Substitutions in an antibody Fv modelled against a DUF721 domain-containing protein

The binder covers a mostly helical surface of a DUF721 domain-containing protein from Candidatus Falkowbacteria, where exposed hydrophobic side chains lie beside a run of basic ones. All structures and binding outcomes here come from computational prediction, not from experiment.

Target: MFTPIKNILISNVKSSGFSRQVDAAQAIEFFDKVIVEIFGSNVREKAKALYFKNQSLTIACLSSVFIQEMYLRRSKIIREINKKLGGEVVKSLKFRI

Starting Fv: VH: QVQLVESGGGVVQPGRSLRLSCAASGFTFSDALMHWVRQAPGKGLEWVAIIESDGSDKYYADSVKGRFTISRDNSKNTLHLQMNSLRAEDTAIYYCARQPEFKVDEGTVGGMDVWGQGTTVTVSS VL: QSVLTQPPSVSEAPRQRVTISCSGSSSNFENEAINWYQQFPGKAPKLLIYYDNERLSGVSDRFSGSKSGTSASLAISGLQSEDEAYYYCAAADYSINQWVFGGGTKLTVL

Modelled complex:
Amino acid sequence: MFTPIKNILISNVKSSGFSRQVDAAQAIEFFDKVIVEIFGSNVREKAKALYFKNQSLTIACLSSVFIQEMYLRRSKIIREINKKLGGEVVKSLKFRI
Amino acid sequence: QVQLVESGGGVVQPGRSLRLSCAASGFTFSDALMHWVRQAPGKGLEWVAIIESDGSDKYYADSVKGRFTISRDNSKNTLHLQMNSLRAEDTAIYYCARQPEFKVDEGTVGGMDVWGQGTTVTVSS
Amino acid sequence: QSVLTQPPSVSEAPRQRVTISCSGSSSNFENEAINWYQQFPGKAPKLLIYYDNERLSGVSDRFSGSKSGTSASLAISGLQSEDEAYYYCAAADYSINQWVFGGGTKLTVL
Repeated sequence: MFTPIKNILISNVKSSGFSRQVDAAQAIEFFDKVIVEIFGSNVREKAKALYFKNQSLTIACLSSVFIQEMYLRRSKIIREINKKLGGEVVKSLKFRI
Repeated sequence: QVQLVESGGGVVQPGRSLRLSCAASGFTFSDALMHWVRQAPGKGLEWVAIIESDGSDKYYADSVKGRFTISRDNSKNTLHLQMNSLRAEDTAIYYCARQPEFKVDEGTVGGMDVWGQGTTVTVSS
Repeated sequence: QSVLTQPPSVSEAPRQRVTISCSGSSSNFENEAINWYQQFPGKAPKLLIYYDNERLSGVSDRFSGSKSGTSASLAISGLQSEDEAYYYCAAADYSINQWVFGGGTKLTVL
């Protein structure tokens, strides 16, 4: 259950732009959990979410093979992150080496 | 002994429907993506469809989109292809094929590493 | 959409080396992992190479894959008559989640 203080803070932060950073931190955290669930725990050493901006997560990856594997499963990754966030927060993934 | 066995092929008239099945054994079916690939007589391989391991996402070749539906029943270890509005150009041997889920540092095979023997679909007047 | 182009046929003498090319038409080809499949007449295809150059367990080290720019190659050294087959490259067009096969190459061992 979301605490009343957290709900109030999130509401105020959204009006000031600070909510984007709070949502970004949650999106990054949930991305890390989701890719471990899908690809195994060793994925933490191969990919890292860098930032969340304009409803898009940008991810650094160590190899083109892994970029392809994640991109092919992007719908599942986005859906699982948004389940944890409780809404349609993440719309796309961007990958770079 | 990992195995895939297709069934349900036959001769049908254009505009009719057919449902193919693929029975899987010897591996954890719910850990694999599954494909259908077809091959017309004397022609090359043509990819048809893929379904995610949990059945949530499905993708199709443009040639079959809107007419074919891929599905799976993980409790019965079966893959299906519902083929509606069949056309002469759908005549082919239909293969099901396994693609293991990608897992980092587990030596995962990044392709269709197990295939069935195929089932033949003939669409003719 | 990605299109994979292969020569229709190649031939070479026994014990020699042959390469089979697979050309992609897009800049995304560089990032698309290439698979190679072998198919004997009347049989299902068999995976040889994945991720451009990884050999499936049990595949002879006479088979090797490579990729550079918009072209990929399957090389077969020490050709044997049992290598006569069709060879297909394949890739995922990950922008639309569709897979594509090349047209296939018939290998003849002279």

HC and LC denote the Fv's heavy and light chains, each numbered sequentially. Every step is made on, and compared with, the best design so far, called the incumbent.

Step 1 is HC F102R, in CDR-H3, where the phenylalanine rests against target Phe39, Phe66 and Glu69. The substitution is predicted to be strongly deleterious. The Fv no longer docks reliably, probably because a charged side chain suits the two target rings poorly.

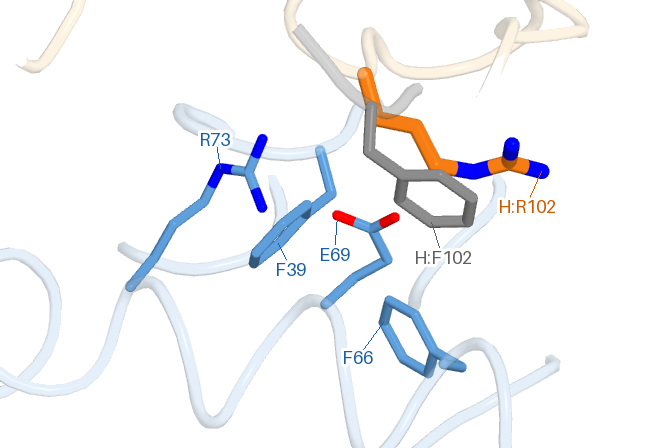
HC F102R overlaid on the earlier pose near target Phe39, Phe66, Glu69 and Arg73, with the old side chain gray, the new one orange and target residues blue. Only one of the repeated predictions is pictured each time, with dashes for its possible hydrogen bonds; the text follows the consensus of the predictions, so the two can differ.

Step 2, LC W99Y, replaces a CDR-L3 tryptophan that lies against target Leu72. A strongly deleterious effect is predicted, and the binding mode becomes uncertain. The smaller, more polar ring may cover the leucine less well.

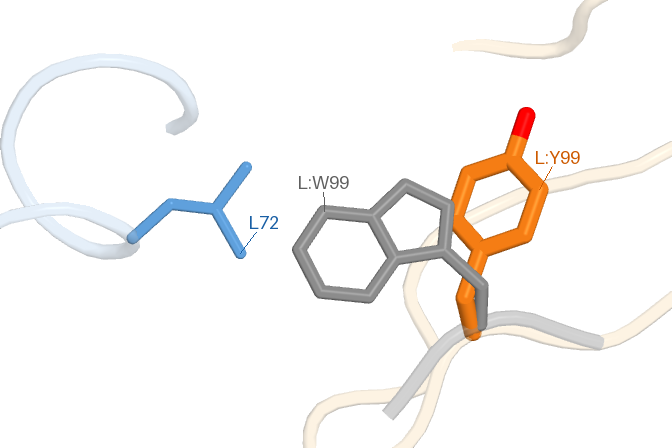
LC W99Y overlaid on the earlier pose beside target Leu72.

In CDR-L2, LC Tyr51 contacts target Val65 and Glu69 and hydrogen-bonds to the latter. Step 3 tests LC Y51R, which is predicted to be strongly deleterious. No dependable pose emerges, suggesting that a possible charge pair with Glu69 cannot replace the ring's packing.

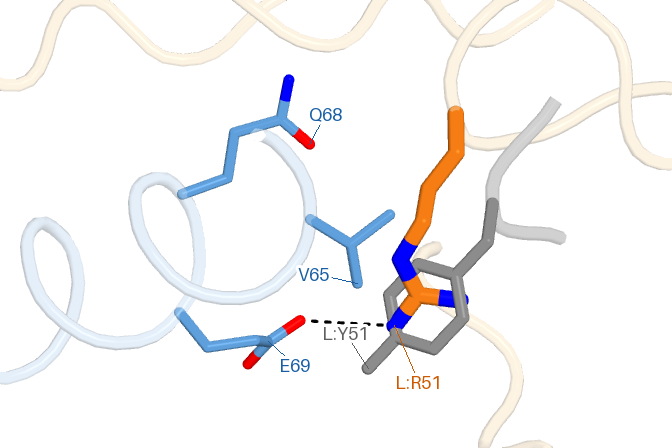
LC Y51R with target Val65, Gln68 and Glu69.

Step 4 introduces HC G110E at a CDR-H3 glycine with no persistent target contact. This is predicted to be highly deleterious, leaving the complex poorly defined. Lost contacts cannot explain it; the loop may need glycine's flexibility, or the acid may sit too near target Glu69.

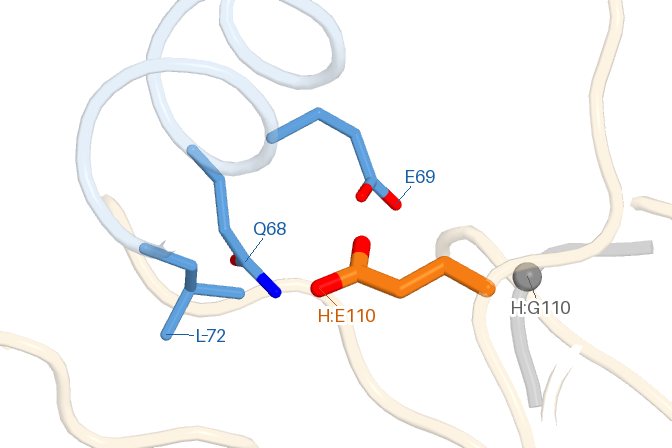
HC G110E overlaid on the earlier pose near target Gln68, Glu69 and Leu72.

Step 5 combines LC A33T + Y51K. The alanine, in CDR-L1, forms a backbone hydrogen bond to target Gln68, and the tyrosine meets target Val65 and Glu69. The pair is predicted to be strongly deleterious, with no trustworthy docking. Losing the tyrosine could suffice, as in step 3, but the two effects cannot be separated.

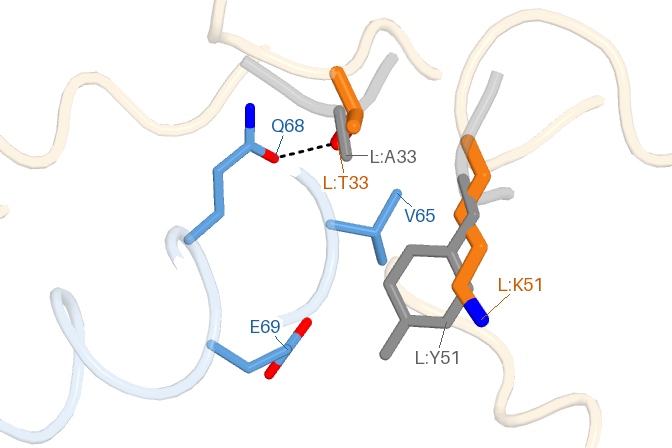
LC A33T + Y51K with target Val65, Gln68 and Glu69.

Step 6, HC F102Y, adds a hydroxyl to the ring touching target Phe39, Phe66 and Glu69. The prediction is deleterious, though less so than for arginine. Tyrosine keeps those contacts and reaches target Val65, while HC Glu52 gains a salt bridge to target Arg73 and HC Val104 a backbone hydrogen bond to target Asn42. These gains do not explain the decline, which may reflect the cost of burying a hydroxyl.

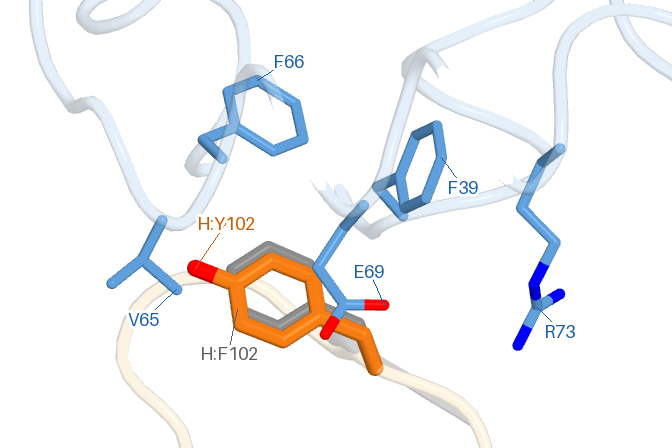
HC F102Y with target Phe39, Val65, Phe66, Glu69 and Arg73.

Step 7 pairs HC S56R + LC N97S. The CDR-H2 serine hydrogen-bonds to target Arg79, and the CDR-L3 asparagine to target Arg74 and the Leu72 backbone. Together they are predicted to be neutral, and the incumbent stays. HC Arg56 lies against Arg79 despite the like charge, and LC Ser97 bonds to target Tyr71 and Arg74. HC Asp57 and Tyr59 gain contacts along target Arg74 to Lys76, but HC Asp54 loses its salt bridge to Lys76 and HC Lys103 lets go of target Ile38 and Phe39. Gains and losses may cancel.

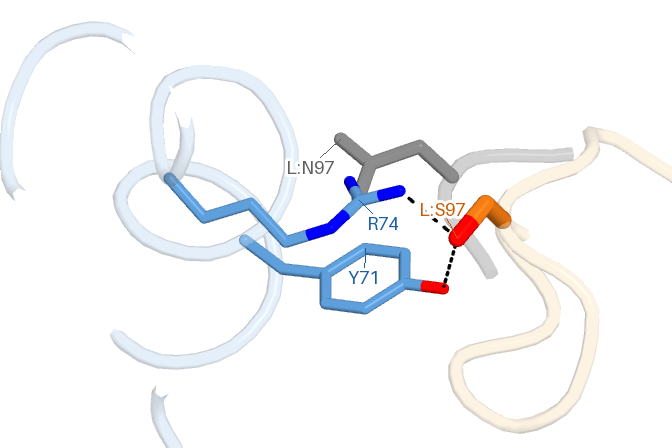
LC N97S with target Tyr71 and Arg74, the old binder overlaid on the new pose.

Step 8 is HC Y59L + F102L, replacing a CDR-H2 tyrosine that grazes target Ser75 and the ring against target Phe39, Phe66 and Glu69. The combination is predicted to be severely deleterious, and the Fv finds no reliable placement. Leucine may fill the aromatic site poorly, although neither substitution is tested alone.

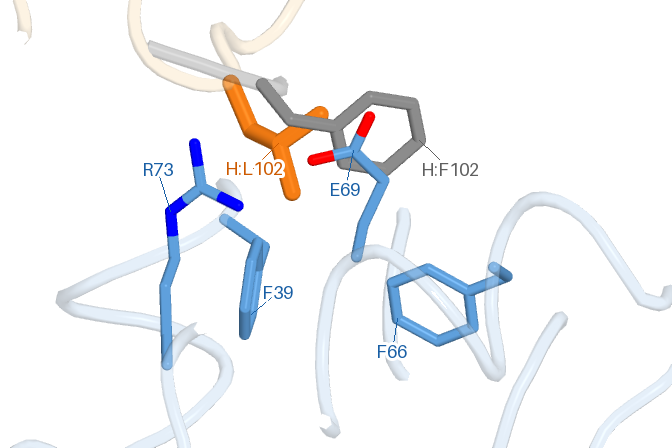
HC F102L overlaid on the earlier pose near target Phe39, Phe66, Glu69 and Arg73.

Step 9 makes LC A33L, where alanine offers only its backbone bond to target Gln68. It is predicted to be beneficial and gives a new incumbent. Leucine keeps the bond and adds side-chain contact with target Val65 and Gln68, and HC Phe102 now reaches Val65 too. HC Asp105 trades its salt bridge to target Lys46 for a hydrogen bond to target Asn42. Fuller burial of Val65 is the likely gain.

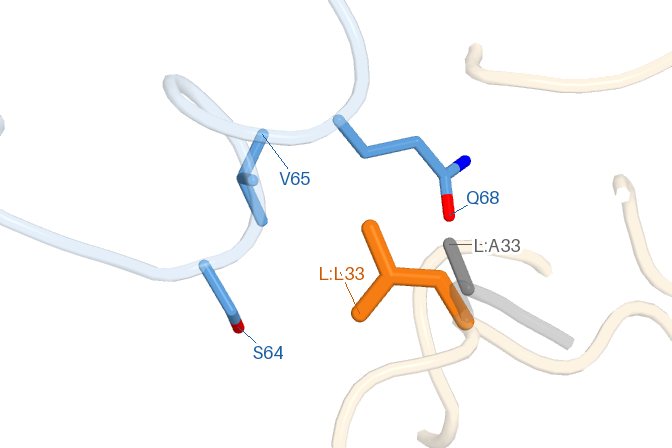
LC A33L with target Ser64, Val65 and Gln68.

Step 10 joins HC D105E + LC Y94I. The CDR-H3 aspartate touches and hydrogen-bonds to target Asn42; the CDR-L3 tyrosine lies across target Gln68, Tyr71 and Leu72, with a backbone bond to target Arg74. A beneficial effect is predicted, and both are carried forward. Isoleucine preserves the tyrosine's contacts, while the longer glutamate touches target Gly40 and Asn42 and bonds to the Ser41 side chain and the Ser41 and Asn42 backbone. Either the added reach or a better aliphatic fit could be responsible.

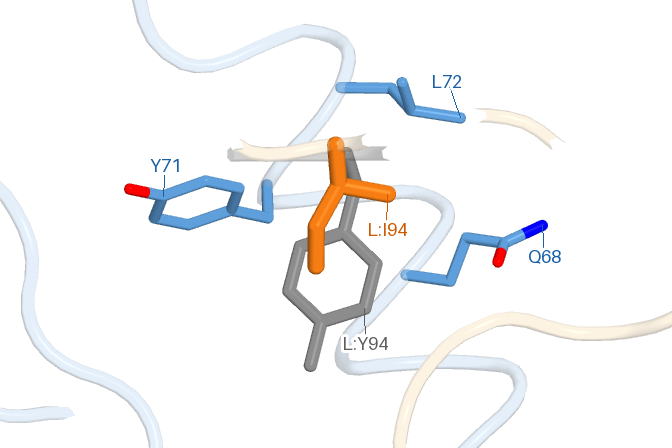
LC Y94I with target Gln68, Tyr71 and Leu72.

Step 11, HC Y59F, removes the hydroxyl from the tyrosine that skims target Ser75. It is predicted to be neutral and is not retained. Phenylalanine makes no lasting target contact, so the hydroxyl probably contributes little. Elsewhere, HC Glu52 pairs with target Arg73 and HC Val104 bonds to target Asn42, while HC Leu33 and Glu105 lose contacts.

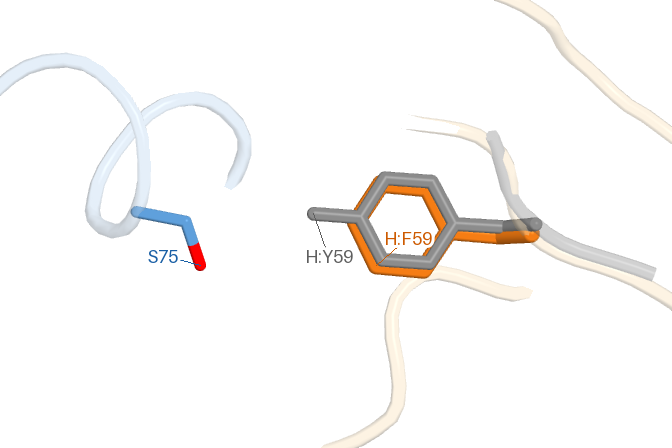
HC Y59F beside target Ser75.

In CDR-H1, HC Leu33 leans on target Arg73, and step 12 tests HC L33H. The change is predicted to be beneficial, and this variant becomes the incumbent. Histidine maintains the contact, and HC Glu52 now lies against Arg73 and forms a salt bridge with it. A flat, polar ring may hold the arginine better, since the bridge also appears in steps 6 and 11 without a net benefit.

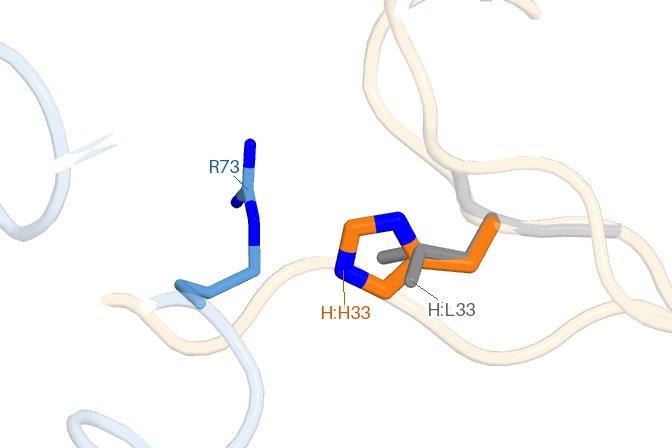
HC L33H with target Arg73.

Step 13, LC N97F, replaces the asparagine bonded to target Arg74 and the Leu72 backbone. The predicted effect is strongly deleterious, with no credible pose. Unlike asparagine or the serine of step 7, phenylalanine has no hydrogen-bonding side chain, and it may also be too bulky.

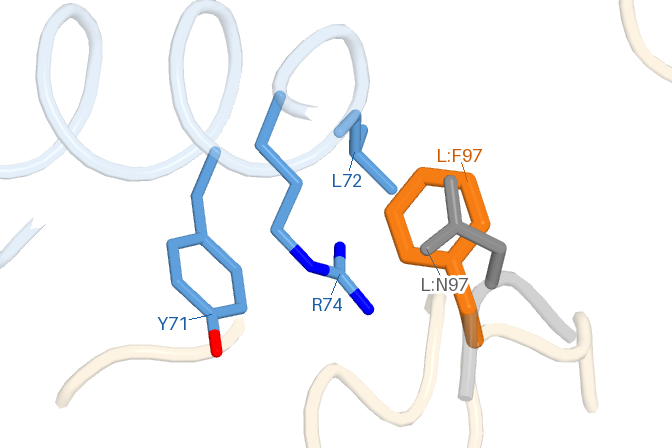
LC N97F overlaid on the earlier pose near target Tyr71, Leu72 and Arg74.

Step 14 makes LC S95V at a CDR-L3 serine with a backbone hydrogen bond to target Arg74. The outcome is predicted to be neutral, leaving the incumbent in place. Valine keeps the bond, which suggests that the side chain matters little.

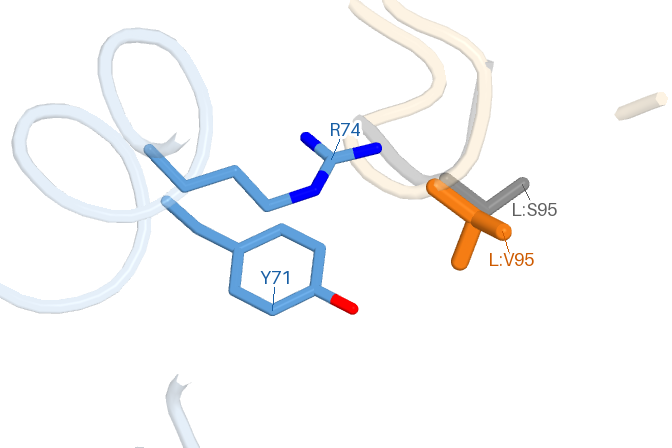
LC S95V with target Tyr71 and Arg74.

Step 15, HC H33S, shortens the histidine lying against target Arg73. This is predicted to be deleterious. Serine makes no sustained target contact and is presumably too short to support the arginine as leucine and histidine do.

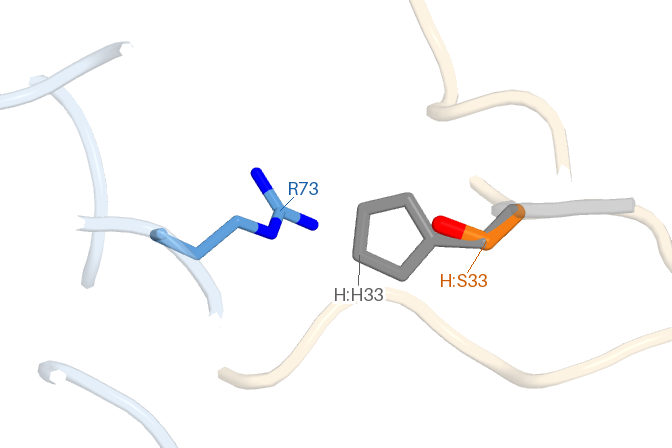
HC H33S with target Arg73.

Step 16 is HC K103Y, at a CDR-H3 lysine that contacts target Phe39 and hydrogen-bonds to the target Ile38 backbone. A strongly deleterious result is predicted, and the docking becomes unreliable. A rigid ring probably cannot mimic the flexible chain and its amine.

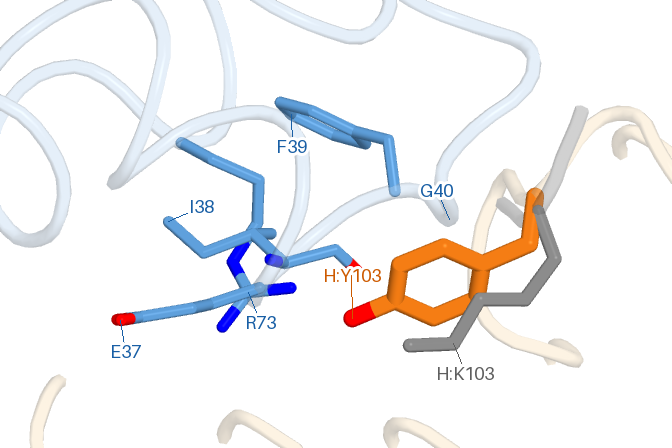
HC K103Y overlaid on the earlier pose near target Glu37, Ile38, Phe39, Gly40 and Arg73.

The best design is the incumbent from step 12, carrying HC L33H + D105E and LC A33L + Y94I. Its interface is modelled with confidence, and it is predicted to be a large improvement on the start.

Final Fv: VH: QVQLVESGGGVVQPGRSLRLSCAASGFTFSDAHMHWVRQAPGKGLEWVAIIESDGSDKYYADSVKGRFTISRDNSKNTLHLQMNSLRAEDTAIYYCARQPEFKVEEGTVGGMDVWGQGTTVTVSS VL: QSVLTQPPSVSEAPRQRVTISCSGSSSNFENELINWYQQFPGKAPKLLIYYDNERLSGVSDRFSGSKSGTSASLAISGLQSEDEAYYYCAAADISINQWVFGGGTKLTVL

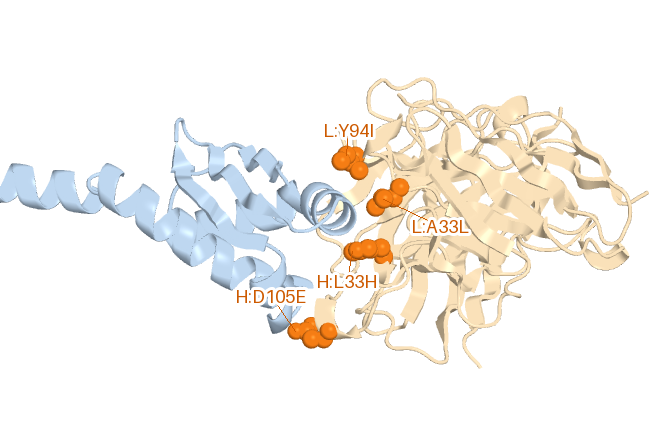
The final complex, with the target pale blue, the binder pale orange and side chains that differ from the start as orange spheres.

The predictions favor hydrophobic cover of the target's exposed nonpolar residues. Phenylalanine at HC 102 serves target Phe39 and Phe66, alongside HC Val104. Leucine at LC 33 and tyrosine at LC 51 cover target Val65, and tryptophan at LC 99 covers target Leu72, where isoleucine at LC 94 also fits. The basic stretch is best met by polar partners: HC His33 and Glu52 for target Arg73, HC Asp54 and Asp57 for target Lys76 and Arg79, and a small hydrogen-bonding residue at LC 97 for target Arg74.

The predictions also favor keeping HC Lys103 and Gly110, while HC 59 and LC 95 tolerate the modest changes tried. They argue against a positive charge at HC 102 or LC 51, an added hydroxyl at HC 102, a smaller ring at LC 99, a bulky ring at LC 97, and a side chain at HC 33 too short to reach target Arg73.